Student: The target is a polymerase nucleotidyl transferase domain-containing protein from the Bacteroidota/Chlorobiota group.

Target sequence: MSTKDEILSQLQQVKPVLVSEYGLKRIGLFGSFARNEQNNESDIDIIIEIAEPNFSSFAGTLILLEKVLGKKVDLVRKHSKMRKSLVDRIEKEVIYV

Starting minibinder: SEEEEKERLKKYRDEFIFVFKRFRDRVQKKLRETERRDDEEAKRAIFQLKEIIEFIDEAIKNPPSFSPRTFDELFDIVLEAMMDVVQ

Folding the sequences together gives this model.
């Protein structure tokens, strides 16, 4: 089972590729893995910001993240229409790399 | 060339199906969690979650005519709907 620190290290390593290929601005881990509450069925919760978001940048980021992490990823893209309560909950626990 | 464009459009279709299946998994997980509750808010959320799953399933079964803009439009619709009920 992957740990929080292992995932954060993998995110740090892949971040430059995501920046150059998909315009990534920020990437953070949240959810059960960030809280060390994951189990064997937990998906990895990741939040991103992309400079010029579109479907291709989202899809490419998701595909590469799942390949690198070897687990399903619940990918959230931060955007202006997100509910404030959700943003606040994520920001309380998110760990950006 | 036409062959390069056909390959690019096939890639978009495959990526669309992949992403929407991941969205479906997320909505399905939230549905199972919400079905453990019996209050009126849960009942309303269950109905909305099932509607999103049906929309996703139809989009996967009948993907739109392939252009990047059509995929962006469907992506935004599903993302917006998920914000209302999954989060």
């Amino acid at each position: 089972m992957s740990t929080k620190d292992e995932i954060l290290s993998q995110l740090q390593q892949v971040k430059p590729v995501l920046v150059s290929e998909y315009g990534l601005k920020r990437i953070g881990l949240f959810g059960s893995f960030a809280r060390n509450e994951q189990n064997n069925e937990s998906d990895i919760d990741i939040i991103i910001e992309i400079a010029e978001p579109n479907f291709s940048s989202f899809a490419g980021t998701l595909i590469l993240l799942e390949k690198v992490l070897g687990k399903k990823v619940d990918l959230v893209r931060k955007h202006s229409k997100m509910r404030k309560s959700l943003v606040d909950r994520i920001e309380k626990e998110v760990i950006y790399v | 060339s036409e062959e390069e464009e056909k390959e690019r459009l096939k890639k978009y279709r495959d990526e669309f199906i992949f992403v929407f299946k991941r969205f479906r998994d997320r909505v399905q997980k939230k549905l199972r969690e919400t079905e453990r509750r019996d209050d009126e808010e849960a009942k309303r959320a269950i109905f909305q979650l099932k509607e999103i799953i049906e929309f996703i399933d139809e989009a996967i079964k009948n993907p739109p005519s392939f252009s990047p803009r059509t995929f962006d439009e469907l992506f935004d619709i599903v993302l917006e709907a998920m914000m209302d009920v999954v989060q």

All structures and binding effects here come from computation rather than measurement. What do the binder mutations Asp25Glu and Asp84Glu do?

Tutor: Predicted binding is about the same, so the starting design remains the running best. In the binder's first helix, Glu25 keeps the salt bridge to target Lys72. In the third, Glu84 only grazes target Arg83, where Asp84 makes a backbone hydrogen bond.

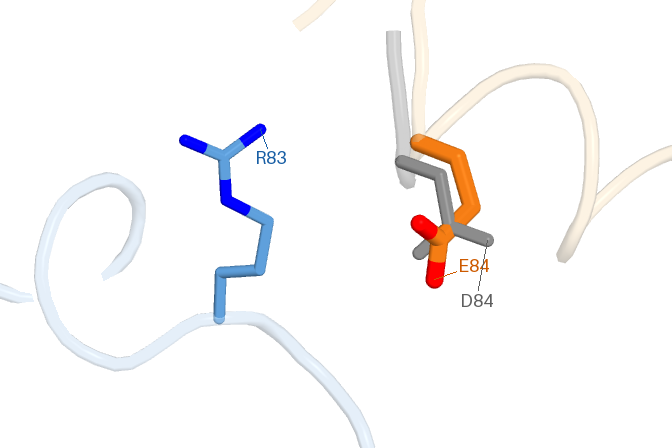
Asp84Glu beside Arg83, with the old side chain gray, the new one orange and target residues blue. The close-ups each come from a single predicted structure, whose polar contacts are dashed; only those that persist from model to model count as bonds in the text.

Student: What about Phe16Tyr, Phe23Tyr, Phe71Tyr and Glu80Gln?

Tutor: This variant is predicted to bind worse. Originally, Phe16 rests on target Phe55, Phe71 brushes it, Phe23 meets target Phe58, and Glu80 pairs with target Lys81. Adding hydroxyls near a greasy surface or removing the charge could hurt, but the variant has no reliable pose to check.

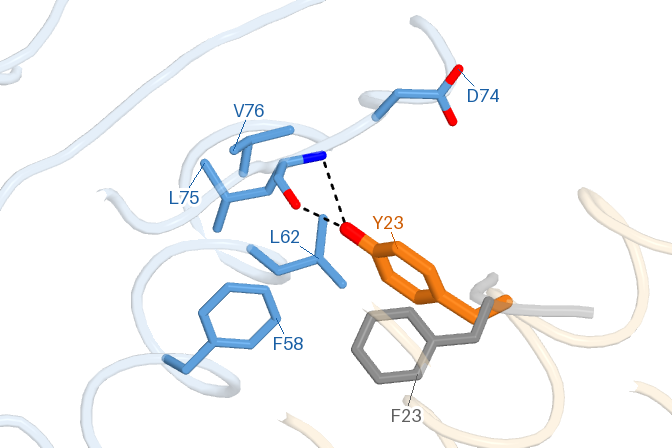
Phe23Tyr with target Phe58, Leu62 and Val76.

Student: And Phe16Ala with Asp72Asn?

Tutor: The pair is predicted to bind worse, and its placement is uncertain. Both original residues hold target Phe55: Phe16 by packing, and Asp72, in the third helix, by a hydrogen bond to its backbone. Alanine offers less surface and asparagine lacks the charge, so either might loosen that grip.

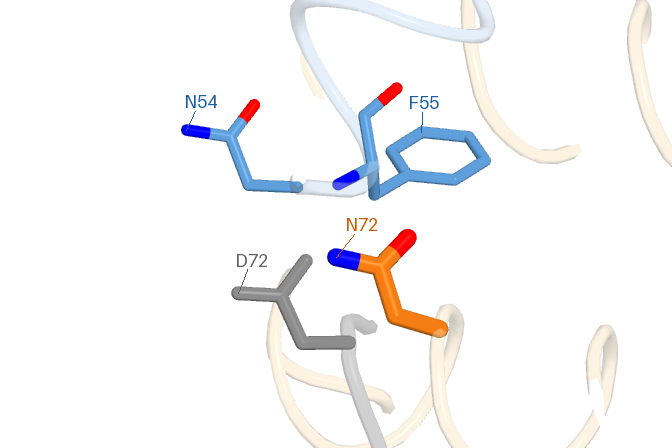
Asp72Asn near target Asn54 and Phe55, with the variant laid onto the earlier pose.

Student: How do Arg36Lys and Ala59Ser fare?

Tutor: They leave predicted binding essentially unchanged and are not kept. These positions, in the first and second helices, make no lasting target contact before or after. Elsewhere, binder Gln87 loses its backbone hydrogen bond to target Arg89, apparently at little cost.

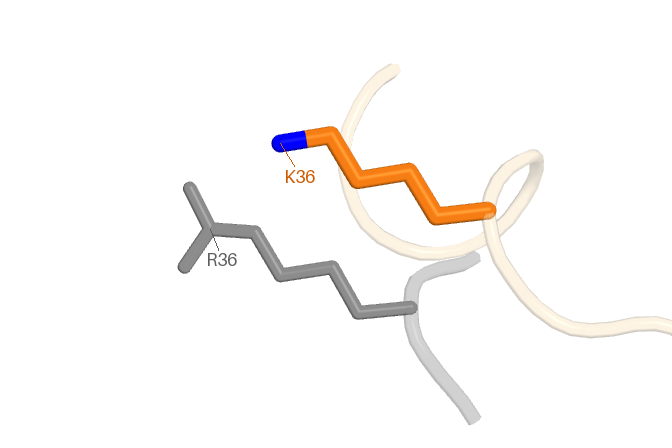
Arg36Lys, with no target residue near enough to draw.

Student: What happens with Arg26Gln and Gln87Ala?

Tutor: The binder is predicted to bind worse. Arg26, in the first helix, lies against target Asp74 and hydrogen-bonds to the backbone of target Leu75, while the terminal Gln87 touches target Leu86 and Arg89. Glutamine at 26 is shorter and uncharged, which may suit that acidic strand less, though the new contacts cannot be trusted.

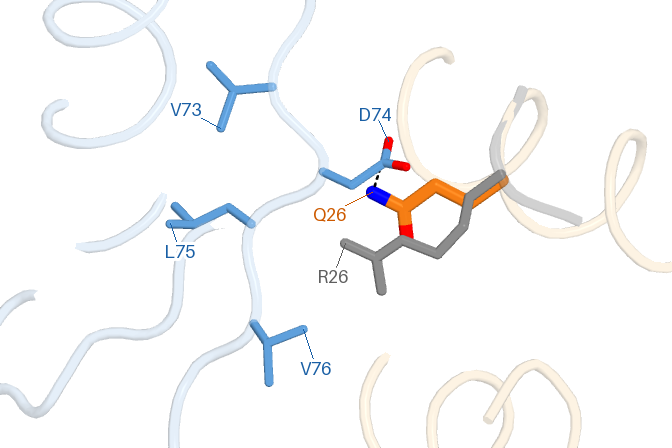
Arg26Gln beside target Asp74 and Leu75.

Student: Suppose we take Tyr12Asn and Arg22Leu?

Tutor: That variant is predicted to bind far worse, with no dependable pose. Tyr12 only skims target Phe55 and Ser56, whereas Arg22 lies along target Leu62 and forms a salt bridge with Glu66, despite the like charge of nearby Lys72. Leucine cannot form that bridge, making it the likelier cause.

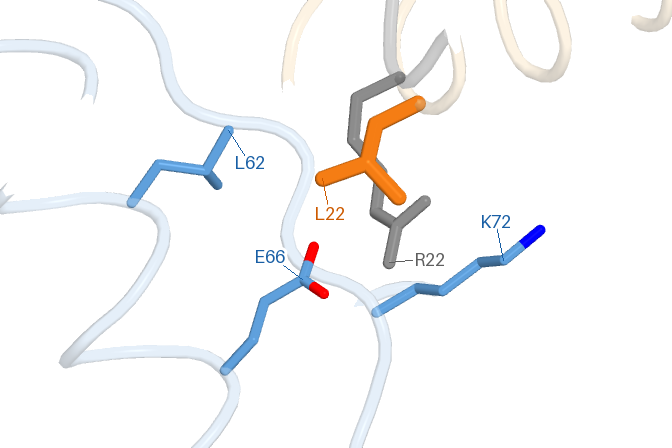
Arg22Leu near target Leu62, Glu66 and Lys72, with the variant laid onto the earlier pose.

Student: What comes of Glu15Asp and Asp84Arg?

Tutor: Together they are predicted to bind far better, and this becomes the running best. Asp15, in the first helix, still touches target Phe55 and Ile63 but leaves Ala59. Arg84 retains the backbone hydrogen bond to target Arg83. These contacts do not explain so large a gain, and neither mutation can be credited alone.

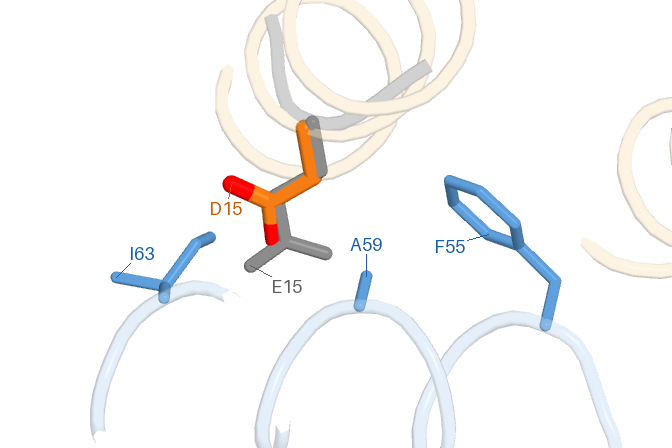
Glu15Asp with target Phe55, Ala59 and Ile63.

Student: From there, what do Phe18Val and Asp72Leu do?

Tutor: They are predicted to bind far worse. Phe18 spans target Leu62 and Ile63, but the smaller valine reaches only Ile63. Leu72 touches target Pro53, Asn54 and Arg77, yet its side chain cannot hydrogen-bond to the Phe55 backbone. Binder Phe23 also comes off target Phe58, and new contacts elsewhere seem not to compensate.

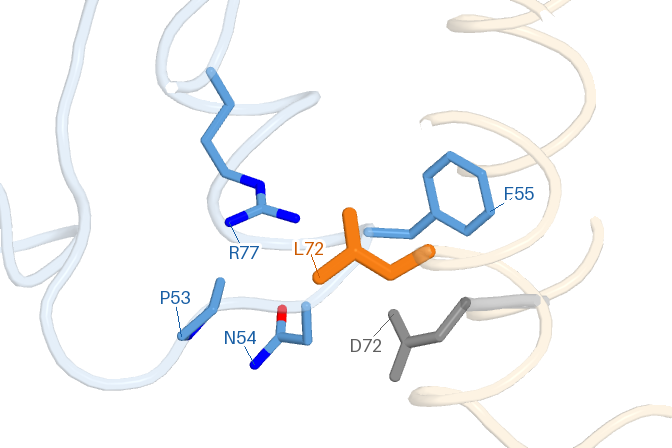
Asp72Leu with target Pro53, Asn54, Phe55 and Arg77, the old binder laid onto the new pose.

Student: How about Tyr12Met and Asp72Glu?

Tutor: Binding is predicted to be much the same, so neither is adopted here. Met12 trades the running best's hydrogen bond to target Ser56 for packing on Phe55. Glu72 preserves the bond to that residue's backbone and adds packing against it and target Asn54, suggesting that either acid fits.

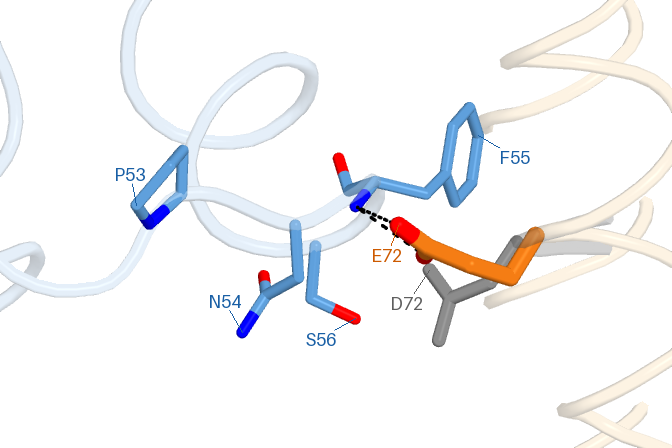
Asp72Glu beside target Asn54 and Phe55.

Student: And Phe75His with Leu79Val, in the third helix?

Tutor: This pair is predicted to bind worse, and the pose shifts. Phe75 covers target Phe55 and Phe58; the more polar histidine keeps Phe58 but leaves Phe55, hydrogen-bonding to the Arg77 backbone. Leu79 hardly reaches target Arg77, while Val79 meets Val76 and Leu86. Binder Asp72 loses its hydrogen bond too, so the shift may cost more than it brings.

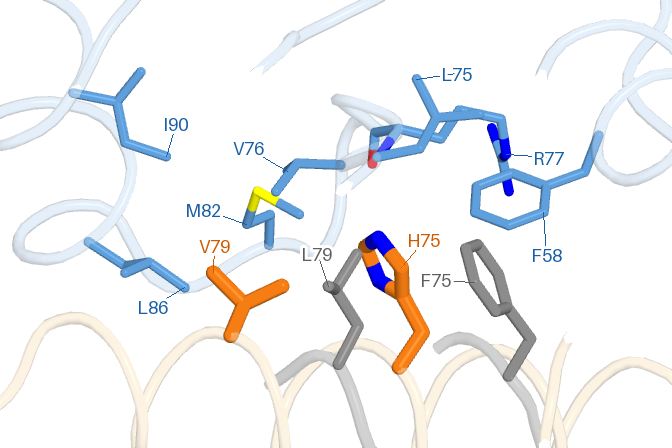
Phe75His and Leu79Val with target Phe58, Val76, Arg77 and Leu86, the old binder laid onto the new pose.

Student: What is the effect of Met83Glu and Gln87Val?

Tutor: No real change in binding is predicted, and the running best stands. Glu83 stays against target His79 and adds a hydrogen bond to it. Val87 keeps the contact with target Leu86 and also touches Arg83. This end of the binder seems tolerant.

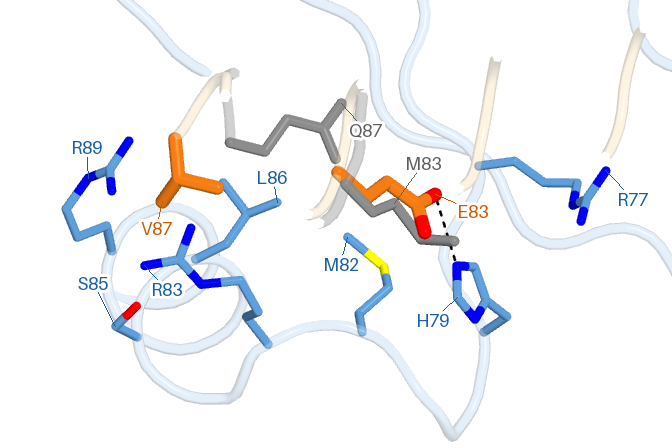
Gln87Val and Met83Glu near target His79, Arg83 and Leu86.

Student: What if we combine Glu54Ala, Pro68Leu, Asp72Glu and Leu79Glu?

Tutor: The combination is predicted to bind better, and all four mutations carry forward. Glu79 turns a glancing contact with target Arg77 into a salt bridge, and Glu72 again adds packing while holding the Phe55 backbone. Positions 54 and 68, in the second and third helices, have no steady target contact either way. The bridge plausibly helps, but its effect is not isolated.

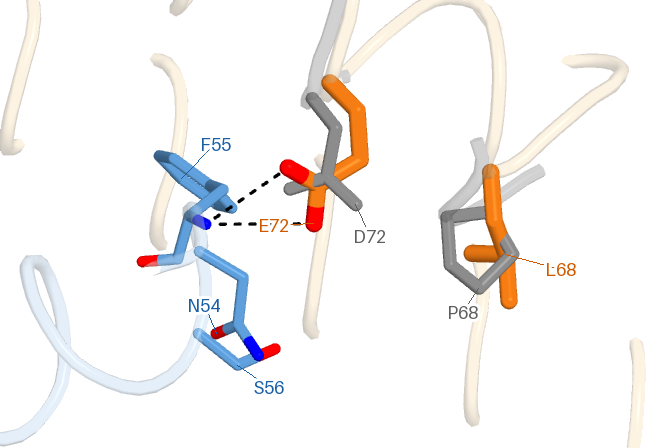
Asp72Glu and Pro68Leu near target Asn54, Phe55 and Ser56.

Student: How does it go with Arg22Glu, Arg26Gln, Phe75Trp and Met83Phe?

Tutor: The variant is predicted to bind far worse and cannot be placed with confidence. Glu22 would face target Glu66 with a like charge, and Gln26 removes the positive charge beside target Asp74. Larger rings might also crowd target Phe55 and Phe58 at binder position 75, or target His79 and Met82 at position 83.

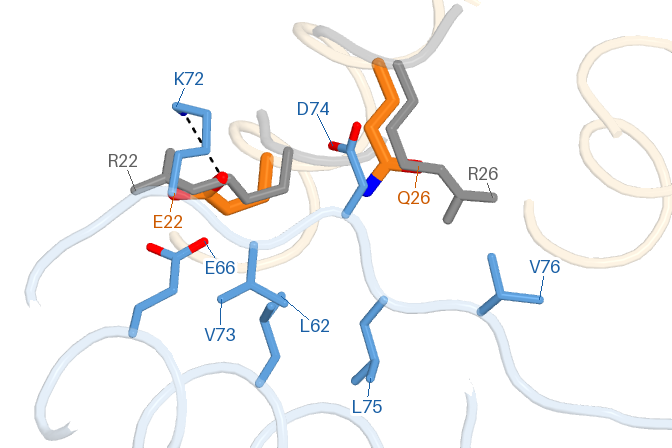
Arg22Glu and Arg26Gln with target Glu66, Lys72, Asp74 and Leu75.

Student: And Asp15Met, Arg22Lys, Phe75Trp and Met83Glu?

Tutor: These too are predicted to bind far worse, leaving the pose unresolved. Lysine keeps the charge facing target Glu66 but lacks arginine's broad hydrogen-bonding tip. Met15 replaces a short acid beside target Phe55 and Ile63, and Trp75 again adds bulk. Met83Glu was tolerated in another pairing, so suspicion falls more on the others.

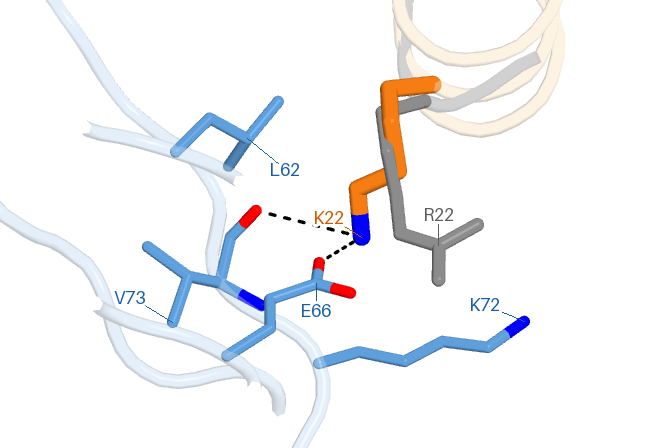
Arg22Lys with target Leu62, Glu66 and Lys72.

Student: What do Arg22Ala and Glu79Leu give?

Tutor: They give a design predicted to bind far worse. Ala22 scarcely reaches target Leu62 and loses the salt bridge to Glu66, while Leu79 gives up the one to target Arg77. Binder Glu80 also parts from target Lys81. Since earlier running bests carried Leu79, losing the arginine probably matters more.

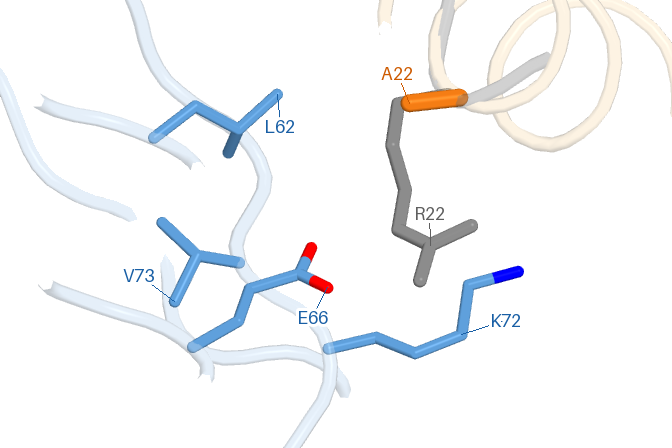
Arg22Ala beside target Leu62, Glu66 and Lys72.

Student: What about Phe16Tyr, Phe23Met, Arg26Gly and Phe75Tyr?

Tutor: This set is predicted to bind far worse, without a credible pose. It alters phenylalanines that cover target Phe55 and Phe58, adding hydroxyls or removing a ring. Glycine also deletes the side chain that reaches target Asp74 and Leu75, and may destabilize the first helix. The effects cannot be separated.

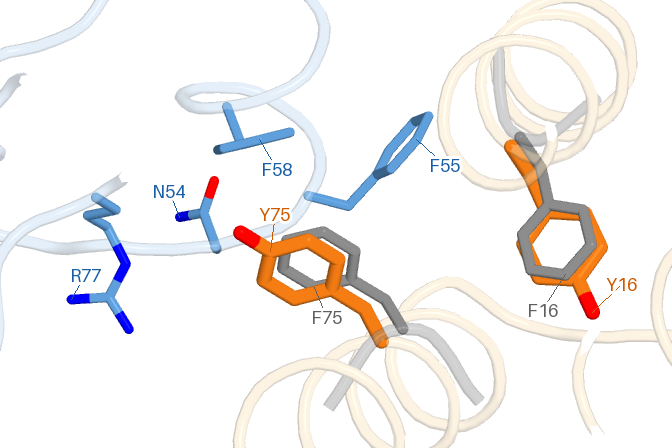
Phe75Tyr and Phe16Tyr with target Phe55, Phe58 and Arg77.

Student: How do Phe18Trp and Arg26Ile turn out?

Tutor: They are predicted to bind far worse. Trp18 touches target Leu62, Ile63 and Glu66, just as phenylalanine does. Ile26 still lies against target Asp74 but loses the hydrogen bond to the Leu75 backbone. That points toward position 26, although tryptophan's bulk could contribute.

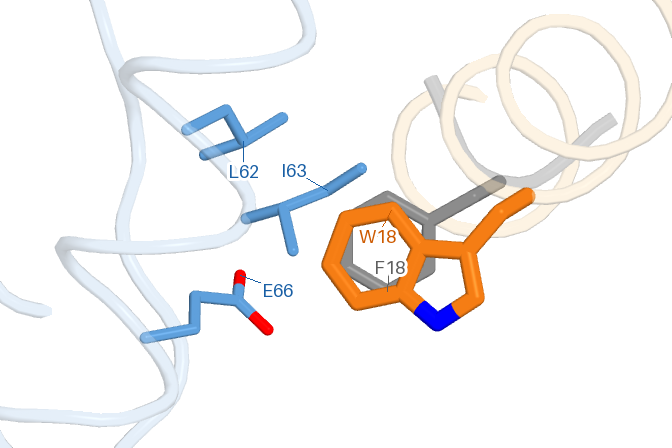
Phe18Trp against target Leu62, Ile63 and Glu66.

Student: And Phe16Leu with Glu79Tyr?

Tutor: This variant is predicted to bind better and becomes the running best. Leu16 maintains the nonpolar contact with target Phe55. Tyr79 gives up the salt bridge to target Arg77, but hydrogen-bonds to its backbone and packs against Phe58. Meanwhile, binder Arg26 gains a salt bridge to target Asp74, and binder Glu80 trades target Lys81 for a hydrogen bond to His79. Tyrosine's mix of ring and hydroxyl may suit this spot, though Leu16 could share the credit.

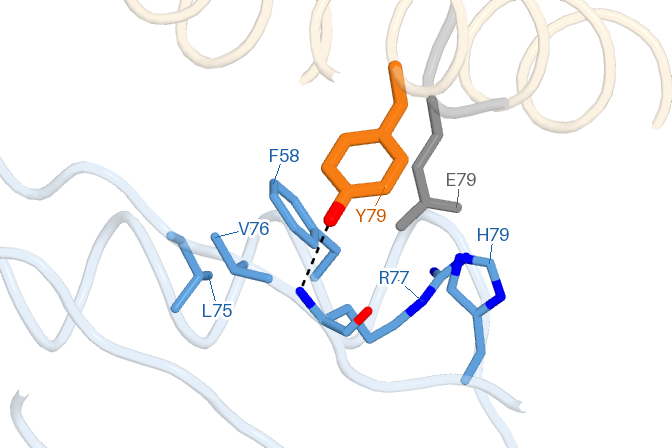
Glu79Tyr with target Phe58, Val76 and Arg77.

Student: Which design is best overall, and what does this target want?

Tutor: That last variant is, with a confidently modelled interface, and it is predicted to bind far better than the start. It carries Glu15Asp, Phe16Leu, Glu54Ala, Pro68Leu, Asp72Glu, Leu79Tyr and Asp84Arg.

Final sequence: SEEEEKERLKKYRDDLIFVFKRFRDRVQKKLRETERRDDEEAKRAIFQLKEIIAFIDEAIKNPPSFSLRTFEELFDIVYEAMMRVVQ

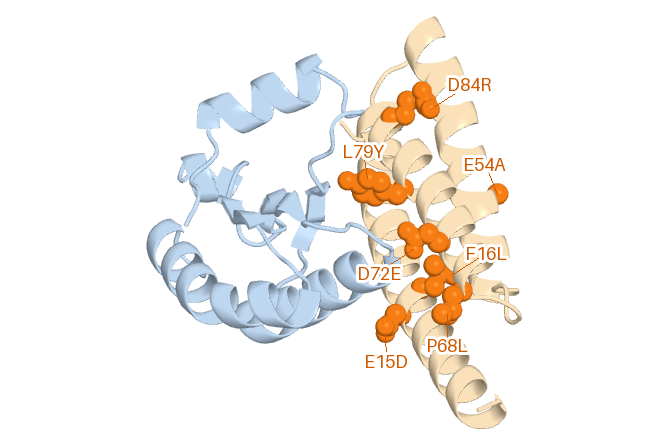
The final complex, with the target pale blue, the binder pale orange and side chains that differ from the start as orange spheres.

Tutor: The predictions favor a nonpolar cover for target Phe55, Phe58, Leu62 and Ile63, supplied by binder Leu16, Phe18, Val19, Phe23 and Phe75. Around it, they favor Arg22 facing target Glu66, Arg26 reaching target Asp74 and the Leu75 backbone, and acids at binder positions 25 and 72 for target Lys72 and the Phe55 backbone. At position 79 they favor tyrosine, linking target Phe58 with the Arg77 backbone. Asp15 and Arg84 are worth keeping together, although their predicted benefit is unexplained.

Since the mutations came in groups, individual preferences remain inferences. Still, the predictions argue against replacing Arg22 or Arg26, removing the acid at 72, swapping out Phe18, Phe23 or Phe75, or putting alanine or tyrosine at 16.